Changes to an antibody Fv designed against a bacterial cupin domain

The target is a bacterial cupin type-2 domain-containing protein, with the sequence: MKKMNLLENQEFNDLNPHAQTLLANNHNRIMRFMLKPGQLLKEHQAPSSAVNIVVLEGHGLFSDAEGNTQELGPLDLIVYEPGEKHAVQALEQNLVFLAILKESPMQEFSKEVGVMA

The starting Fv comprises heavy chain (HC) and light chain (LC) variable domains: VH: DVQLQESGPSLVKPSQTLSLTCSVTGDSISSSYRSWIRKFPGNRLEYMGYVRNDEDKYYNPSLKSRISITRDTSKNQYYLDLNSVTTEDTATYYCANFLLYYWGQGTLVTVSA VL: DIVLTQSPATLSVTPGNSVSLSCRASQSVFFSFHWYQQKSHESPRLLIKFAKIRNSGIPSRFSGSGSGTDFTLSINSVETEDFGMYFCQQNIQRQLTFGGGTKLEIK

Co-folded model of the target and the binder:
Amino acid sequence: MKKMNLLENQEFNDLNPHAQTLLANNHNRIMRFMLKPGQLLKEHQAPSSAVNIVVLEGHGLFSDAEGNTQELGPLDLIVYEPGEKHAVQALEQNLVFLAILKESPMQEFSKEVGVMA
Amino acid sequence: DVQLQESGPSLVKPSQTLSLTCSVTGDSISSSYRSWIRKFPGNRLEYMGYVRNDEDKYYNPSLKSRISITRDTSKNQYYLDLNSVTTEDTATYYCANFLLYYWGQGTLVTVSA
Amino acid sequence: DIVLTQSPATLSVTPGNSVSLSCRASQSVFFSFHWYQQKSHESPRLLIKFAKIRNSGIPSRFSGSGSGTDFTLSINSVETEDFGMYFCQQNIQRQLTFGGGTKLEIK
């Protein structure tokens, strides 16, 4: 069991978004992103995992694979499908959001059934 | 309603410091980023920089040795100082919020002997 | 610095006709791109934010399109109050830059 407060010990970089891995194991990757106003997390995708994003602080403009954008604020959830491109720009305030990914189906399958053993 | 209002001298002599005030009503500046922009004769707009606090500010590199942006949260005002001005600094100066959604009315500053 | 190049520099139009204004960025700005109008003796007024989102209170005859490096502001059925300067602006970086402007004038 691990506990952390996602509003504590935040770090921001002067020029580029700060990406922090909070947890990475065979089942989960949990990352916290911390952006100063105006910073852009350039177009990304997770080819083998959905990306579950929860906004914790501030507001950001989130794009989808079709170029549509939505403004999200605290406690908003957005889910990107595997391979769906997305980009995020912080608006007037510091933007903090959580991204939760899981291993690809092939990686989970291989580890779950012990194929490599 | 949010309002921004520039104030300061309209005429400054070369080599002096240009000093302007932005007074903000209807919104607090204490935790926000605040901008200065200027428009030269001939319609060229130039972003000058922003301030949030003493440790979180940005200045246009073309101005970095001459510009200072400061604030006084007790007065809800922020300030532009531009040192060693020349006639090339003649422009209309605007204050604005970080995203440039709200602009002041602008103040023309002429630099002339 | 990211250079924004607007064209044409001047566009003459008869009220009622439709026009398109172009802005090209020297590198991709994704969706971090905006359009402003400035009439004589007024402050810049935000028209379109993030390439395509019309700002509150802006008439529906204004629309924006494009992404990346090529952006267009369209004005359907120009009205007499639309004459003035139009500027594009990017904020993908903290050194914001503006285009040189397009003057929209009566033909």

The site spans strands and loops of the target. In the starting complex, LC Phe30, Phe31 and Phe50 cover a surface that includes target Leu40, Leu61, Gln89 and Leu91, while the HC meets target Lys36, Pro37, Gly38, Leu91 and Glu92. The structures and all effects on binding come from computation, and none has been measured. Numbering is sequential along each chain, and residues without an HC or LC label belong to the target. Each variant is made from, and compared with, the best design so far.

HC Asp56Thr/LC Phe31Tyr/LC Ile53Phe gives a large predicted loss. Originally, HC Asp56 forms a salt bridge with Lys36, LC Ile53 grazes Thr69, and LC Phe31 lies across Leu40, Leu61, Ser63, Thr69, Ala87 and Gln89. The variant cannot be placed reliably on the target, so its contacts are unknown. Removing the charge or pushing a hydroxyl into a packed surface could be costly, but the effects cannot be separated.

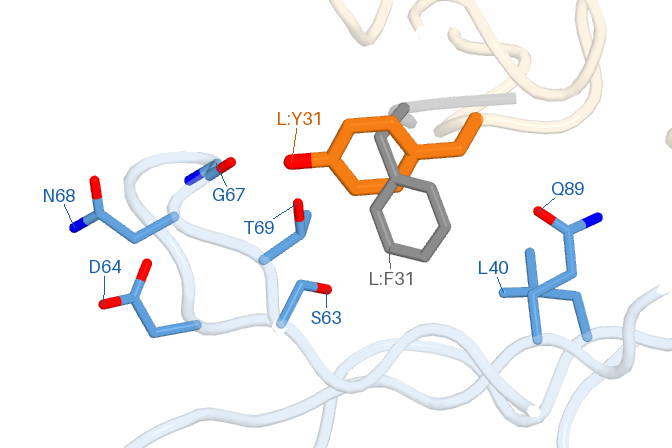
LC Phe31Tyr, with the old side chain gray, the new one orange, and target residues including Leu40, Ser63, Thr69 and Gln89 blue. Only one of the repeated predictions is pictured each time, with dashes for its possible hydrogen bonds; some don't hold up in repeat predictions, and the text doesn't count them.

LC Ile92Ser is expected to help. The isoleucine in CDR-L3 rests against Leu40, whereas serine only brushes Leu40 and Gln89. Meanwhile, LC Phe30 gains contact with Lys42 and LC Phe31 with Val88, which suggests that removing a branched side chain lets the CDR-L1 rings settle against the target. The change is carried forward.

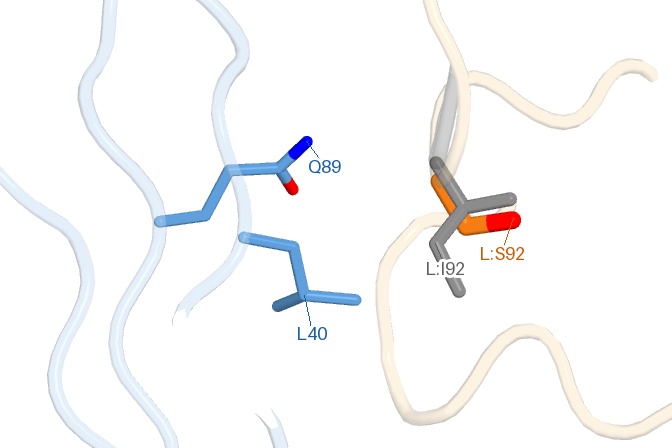
LC Ile92Ser beside target Leu40 and Gln89.

With HC Asp56Leu/LC Ser32Gly/LC Ile53Leu, predicted binding is greatly reduced. In the best design so far, HC Asp56 only just reaches Lys36 and LC Ile53 only just reaches Thr69, but LC Ser32 hydrogen-bonds to Gln89. No dependable arrangement emerges for the variant. Glycine removes the hydroxyl and makes the loop more flexible, a plausible cause, although either leucine may contribute.

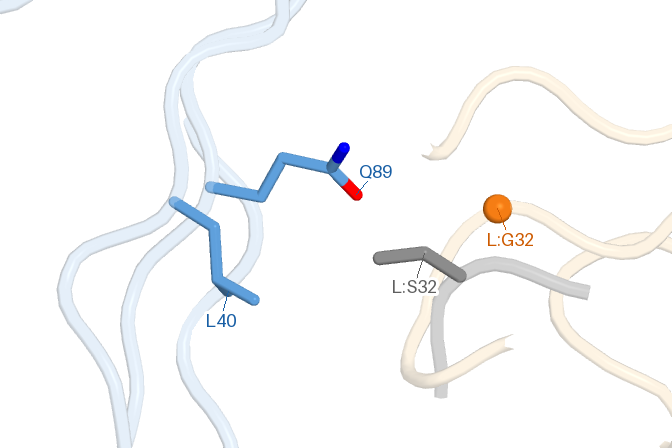
LC Ser32Gly with target Leu40 and Gln89.

LC Phe50Leu is predicted to destabilize the complex severely. The CDR-L2 phenylalanine sits against Leu61 and Leu91, and with leucine the binding geometry becomes uncertain. Because this single change preserves hydrophobic character, the two target leucines probably call for the reach and flat face of a ring as well.

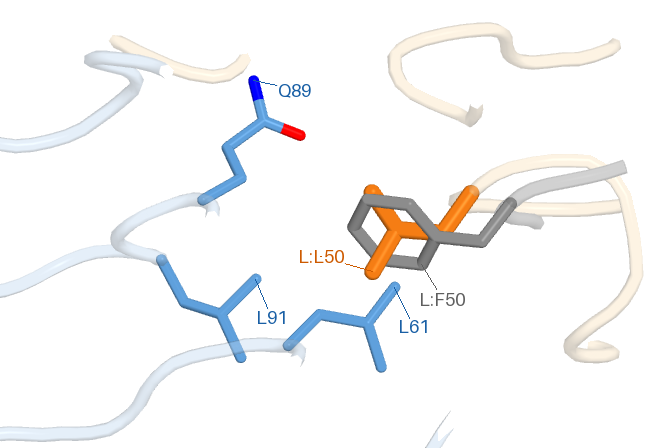
LC Phe50Leu near target Leu61, Gln89 and Leu91.

LC Ser32Thr is expected to hurt. Serine hydrogen-bonds to Gln89, whereas threonine simply packs against it. Threonine still has a hydroxyl, but its added methyl group may, in these surroundings, turn that hydroxyl away from the glutamine amide. The serine stays in the best design so far.

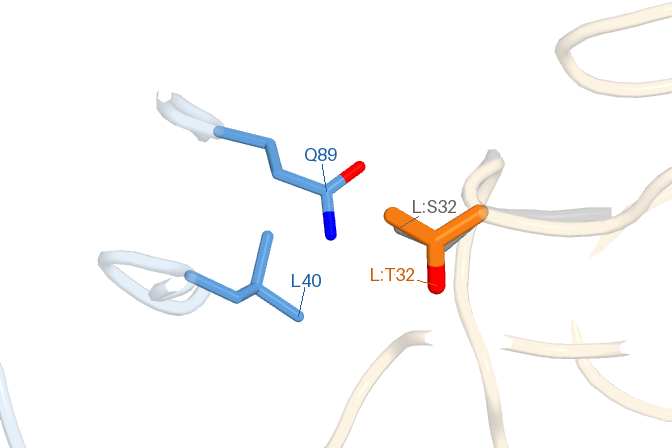
LC Ser32Thr next to target Leu40 and Gln89.

For LC Phe50Arg, the predicted loss is large. The ring covering Leu61 and Leu91 is removed, and no trustworthy complex is obtained. Arginine has ample length, but its charged tip would probably have to shed water against side chains that offer no polar partner. Together with the leucine result, this points to a need for both aromatic shape and nonpolar character.

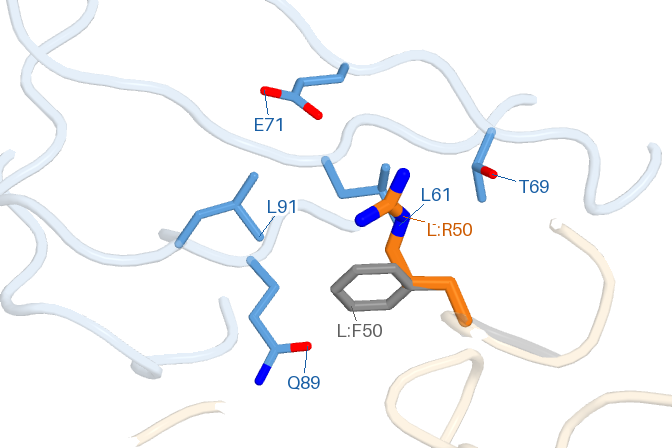
LC Phe50Arg, overlaid on the earlier design's pose, with target Leu61, Thr69, Glu71, Gln89 and Leu91.

LC Phe31Leu sharply reduces predicted binding. In the best design so far, this phenylalanine spans the strand residues Leu61, Ser63, Thr69, Ala87, Val88 and Gln89. The variant's contacts cannot be assigned with confidence. A broad ring can lie over polar and nonpolar side chains together, and the smaller, branched leucine probably covers too little of this surface.

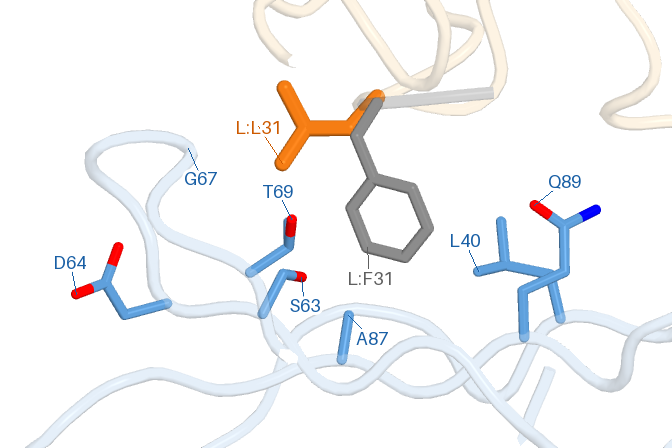
LC Phe31Leu among target residues including Leu40, Ser63, Thr69, Ala87 and Gln89.

HC Asn97Ser/LC Phe31Glu/LC Ser92Gln is expected to hurt badly. Beforehand, HC Asn97 hydrogen-bonds to Glu92, LC Phe31 covers the strands, and LC Ser92 lightly touches Leu40 and Gln89. Afterward, the Fv has no well-defined placement. Exchanging the ring for a carboxylate is a likely cause, but serine may also fall short of Glu92, and glutamine restores bulk near Leu40.

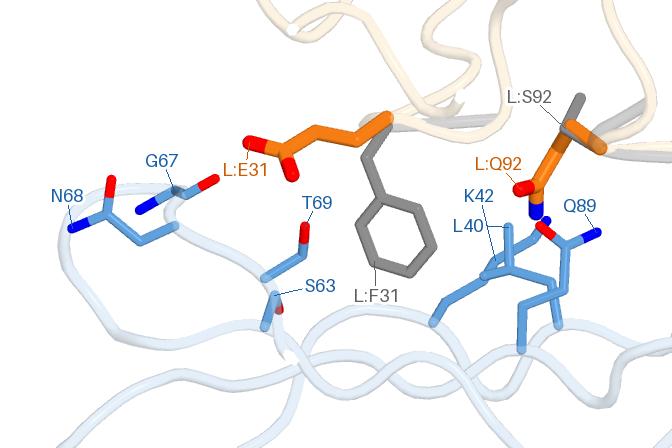
LC Phe31Glu/LC Ser92Gln, superimposed on the earlier design's pose, with target residues including Leu40, Lys42, Thr69 and Gln89.

LC Phe30Ile/LC Phe31Leu/LC Arg94Tyr is predicted to destabilize the complex strongly. It replaces the ring lying on Leu40, Lys42 and Glu43, the neighboring ring on the strands, and the arginine resting on Leu15. Where the new side chains sit is unresolved. LC Phe31Leu alone already gives a large predicted loss, so little can be inferred about the other two changes.

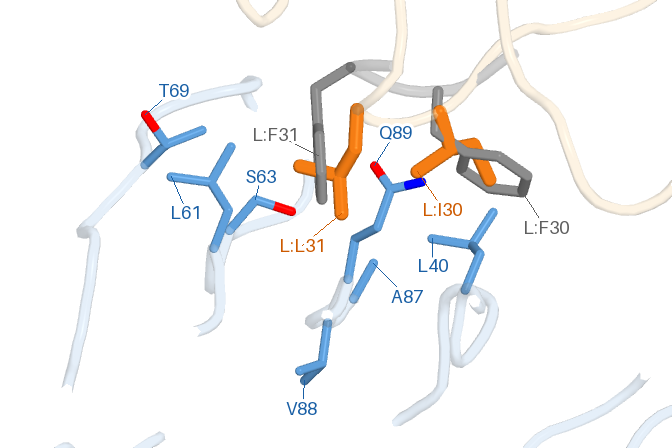
LC Phe30Ile/LC Phe31Leu with target residues including Leu40, Leu61, Val88 and Gln89.

HC Tyr33Trp/HC Asn97Glu/HC Phe98Leu brings a steep predicted loss. In the best design so far, HC Tyr33 lies against Pro37, HC Phe98 covers Pro37, Gly38 and Glu92, and HC Asn97 hydrogen-bonds to Glu92. The variant yields no reliable interface. The new glutamate might repel Glu92, and resizing both aromatic side chains might spoil the fit around the proline.

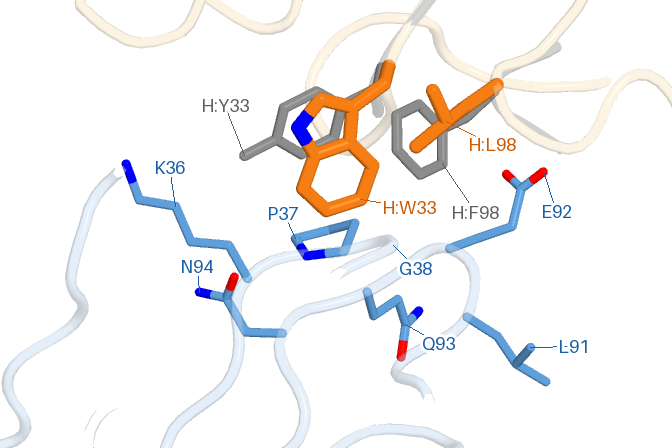
HC Tyr33Trp/HC Phe98Leu, overlaid on the earlier design's pose, near target residues including Lys36, Pro37, Gly38 and Glu92.

With LC Phe30Leu/LC Phe31Leu/LC Lys52Val, predicted binding is reduced. LC Leu30 keeps Leu40 and Glu43 but loses Lys42, and LC Leu31 trades the ring's broad footprint for contact with Gly67. LC Val52 grazes Gly67, as the lysine does. Thinner CDR-L1 packing probably accounts for the loss, though the contacts do not explain why it is milder than with LC Phe31Leu alone.

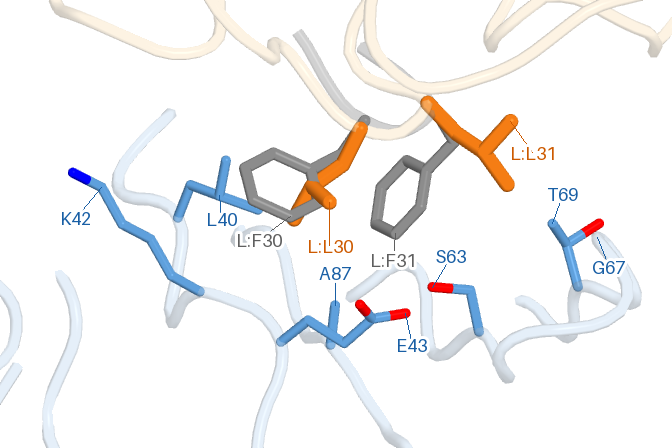
LC Phe30Leu/LC Phe31Leu beside target residues including Leu40, Lys42, Glu43 and Gly67.

HC Phe98Ile/LC Phe50Glu/LC Ser92Met is expected to hurt greatly. It removes one ring from Pro37, Gly38 and Glu92 and another from Leu61 and Leu91, and it enlarges the small residue near Leu40. The resulting complex is too uncertain to read. A carboxylate facing two leucines seems especially unsuitable, although all three changes may share in the loss.

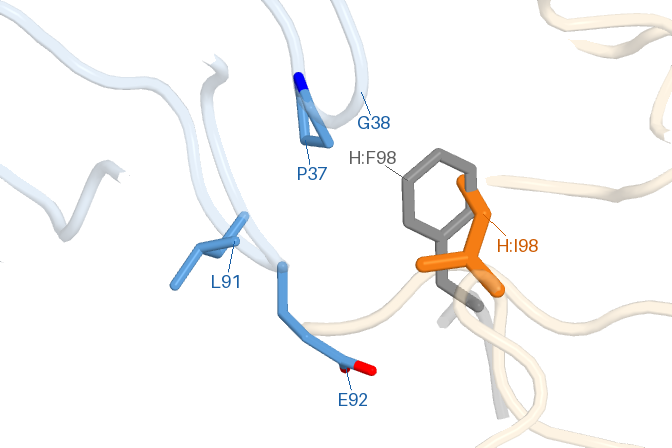
HC Phe98Ile, superimposed on the earlier design's pose, with target Pro37, Gly38, Leu91 and Glu92.

HC Ser32Lys/LC Ser32Thr/LC Asn91Ser is predicted to stabilize the complex. HC position 32 makes no persistent target contact with either side chain. LC Thr32 gives up the hydrogen bond to Gln89 and packs against both Leu40 and Gln89, while LC Ser91 preserves the backbone hydrogen bond to Gln89. Elsewhere, LC Lys52 gains a hydrogen bond to Asn68. Since LC Ser32Thr alone is a predicted loss, its companions either outweigh it or alter its setting, perhaps because the smaller LC Ser91 leaves room for the methyl group. All three changes join the best design so far.

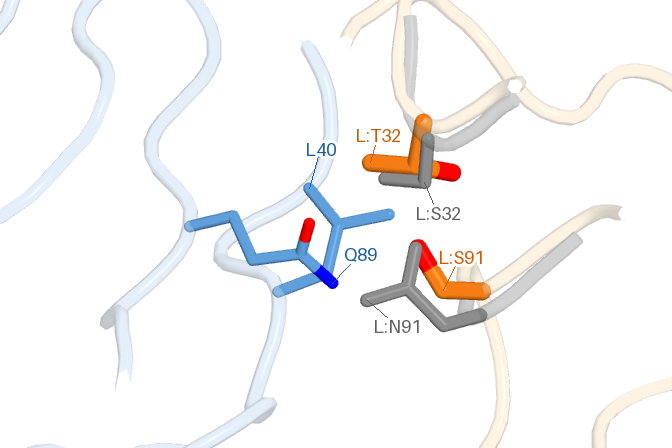
LC Ser32Thr/LC Asn91Ser with target Leu40 and Gln89.

For HC Asp56Ser/HC Leu99Phe/LC Ser92Ala, predicted binding is much reduced. HC Phe99 contacts Leu91 and Glu92 as the leucine does, HC position 56 exchanges a glancing contact with Lys36 for one with Asp14, and LC Ala92 brushes Leu40 but no longer Gln89. Lys36 gains a salt bridge with HC Asp54 but also lies against the positively charged HC Arg52, and LC Phe31 loses the contact it has with Leu40 in the best design so far. Repulsion and a shifted fit may outweigh the new salt bridge, but no single change can be blamed.

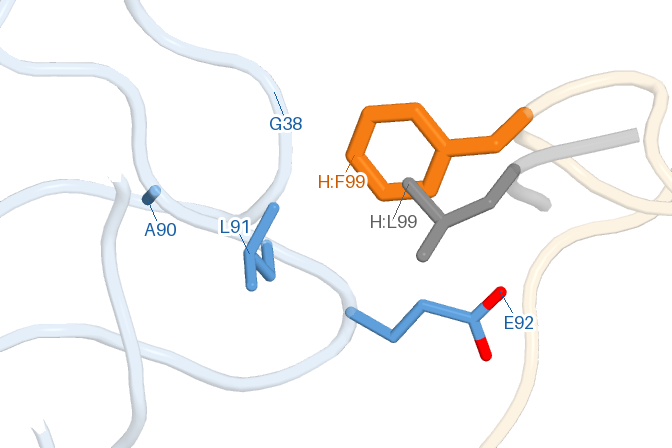
HC Leu99Phe near target Gly38, Ala90, Leu91 and Glu92.

HC Phe98Leu on its own produces a large predicted loss. Phenylalanine covers Pro37, Gly38 and Glu92, whereas leucine retains only Pro37. HC Leu99 gains a backbone hydrogen bond to Glu92, but a salt bridge between LC Arg94 and Asp14 disappears. Glycine leaves the target backbone exposed, and a flat ring probably fits over it in a way that leucine cannot.

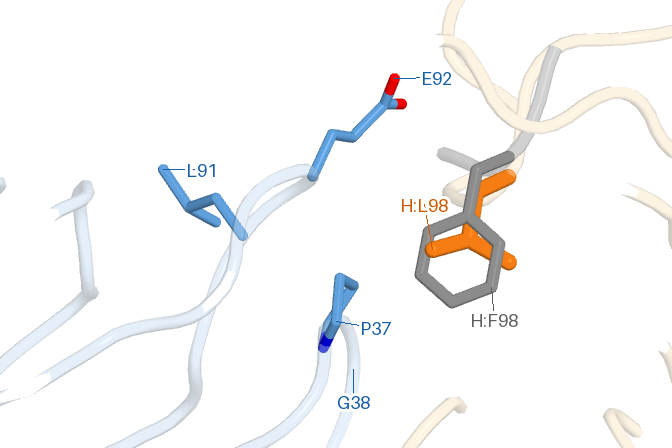
HC Phe98Leu beside target Pro37, Gly38, Leu91 and Glu92.

The best design overall carries HC Ser32Lys/LC Ser32Thr/LC Asn91Ser/LC Ile92Ser: VH: DVQLQESGPSLVKPSQTLSLTCSVTGDSISSKYRSWIRKFPGNRLEYMGYVRNDEDKYYNPSLKSRISITRDTSKNQYYLDLNSVTTEDTATYYCANFLLYYWGQGTLVTVSA VL: DIVLTQSPATLSVTPGNSVSLSCRASQSVFFTFHWYQQKSHESPRLLIKFAKIRNSGIPSRFSGSGSGTDFTLSINSVETEDFGMYFCQQSSQRQLTFGGGTKLEIK

It represents a large predicted gain over the start, although its interface is modelled with only moderate confidence.

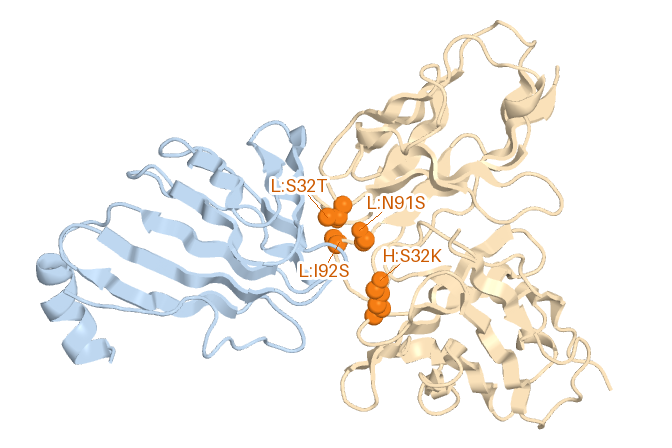
The whole final complex, with the target pale blue, the Fv pale orange, and side chains that differ from the start as orange spheres.

Against this target, the predictions favor an interface carried by phenylalanine rings: LC Phe31 across the strands around Leu61, Thr69 and Gln89, LC Phe50 on Leu61 and Leu91, and HC Phe98 over Pro37, Gly38 and Glu92. At each position, even leucine alone gives a large predicted loss. LC Phe30 on Leu40, Lys42 and Glu43, HC Tyr33 on Pro37, and HC Leu99 on Leu91 and Glu92 extend this packing, though their individual importance is less certain because they are changed only in combinations.

Beside the rings, the predictions favor small polar residues near Leu40 and Gln89: serine at LC position 92, and LC Ser91 with LC Thr32, a pair supported only in the company of HC Lys32. Polar contacts complete the modelled interface, with LC Lys52 hydrogen-bonding to Asn68 and the Glu66 backbone, and LC Arg94 pairing with Asp14 while resting on Leu15. The changes expected to hurt most clearly are those that replace the central rings with aliphatic or charged side chains. More tentatively, the predictions also argue against added bulk at LC position 92 and against like charges near Lys36 or Glu92.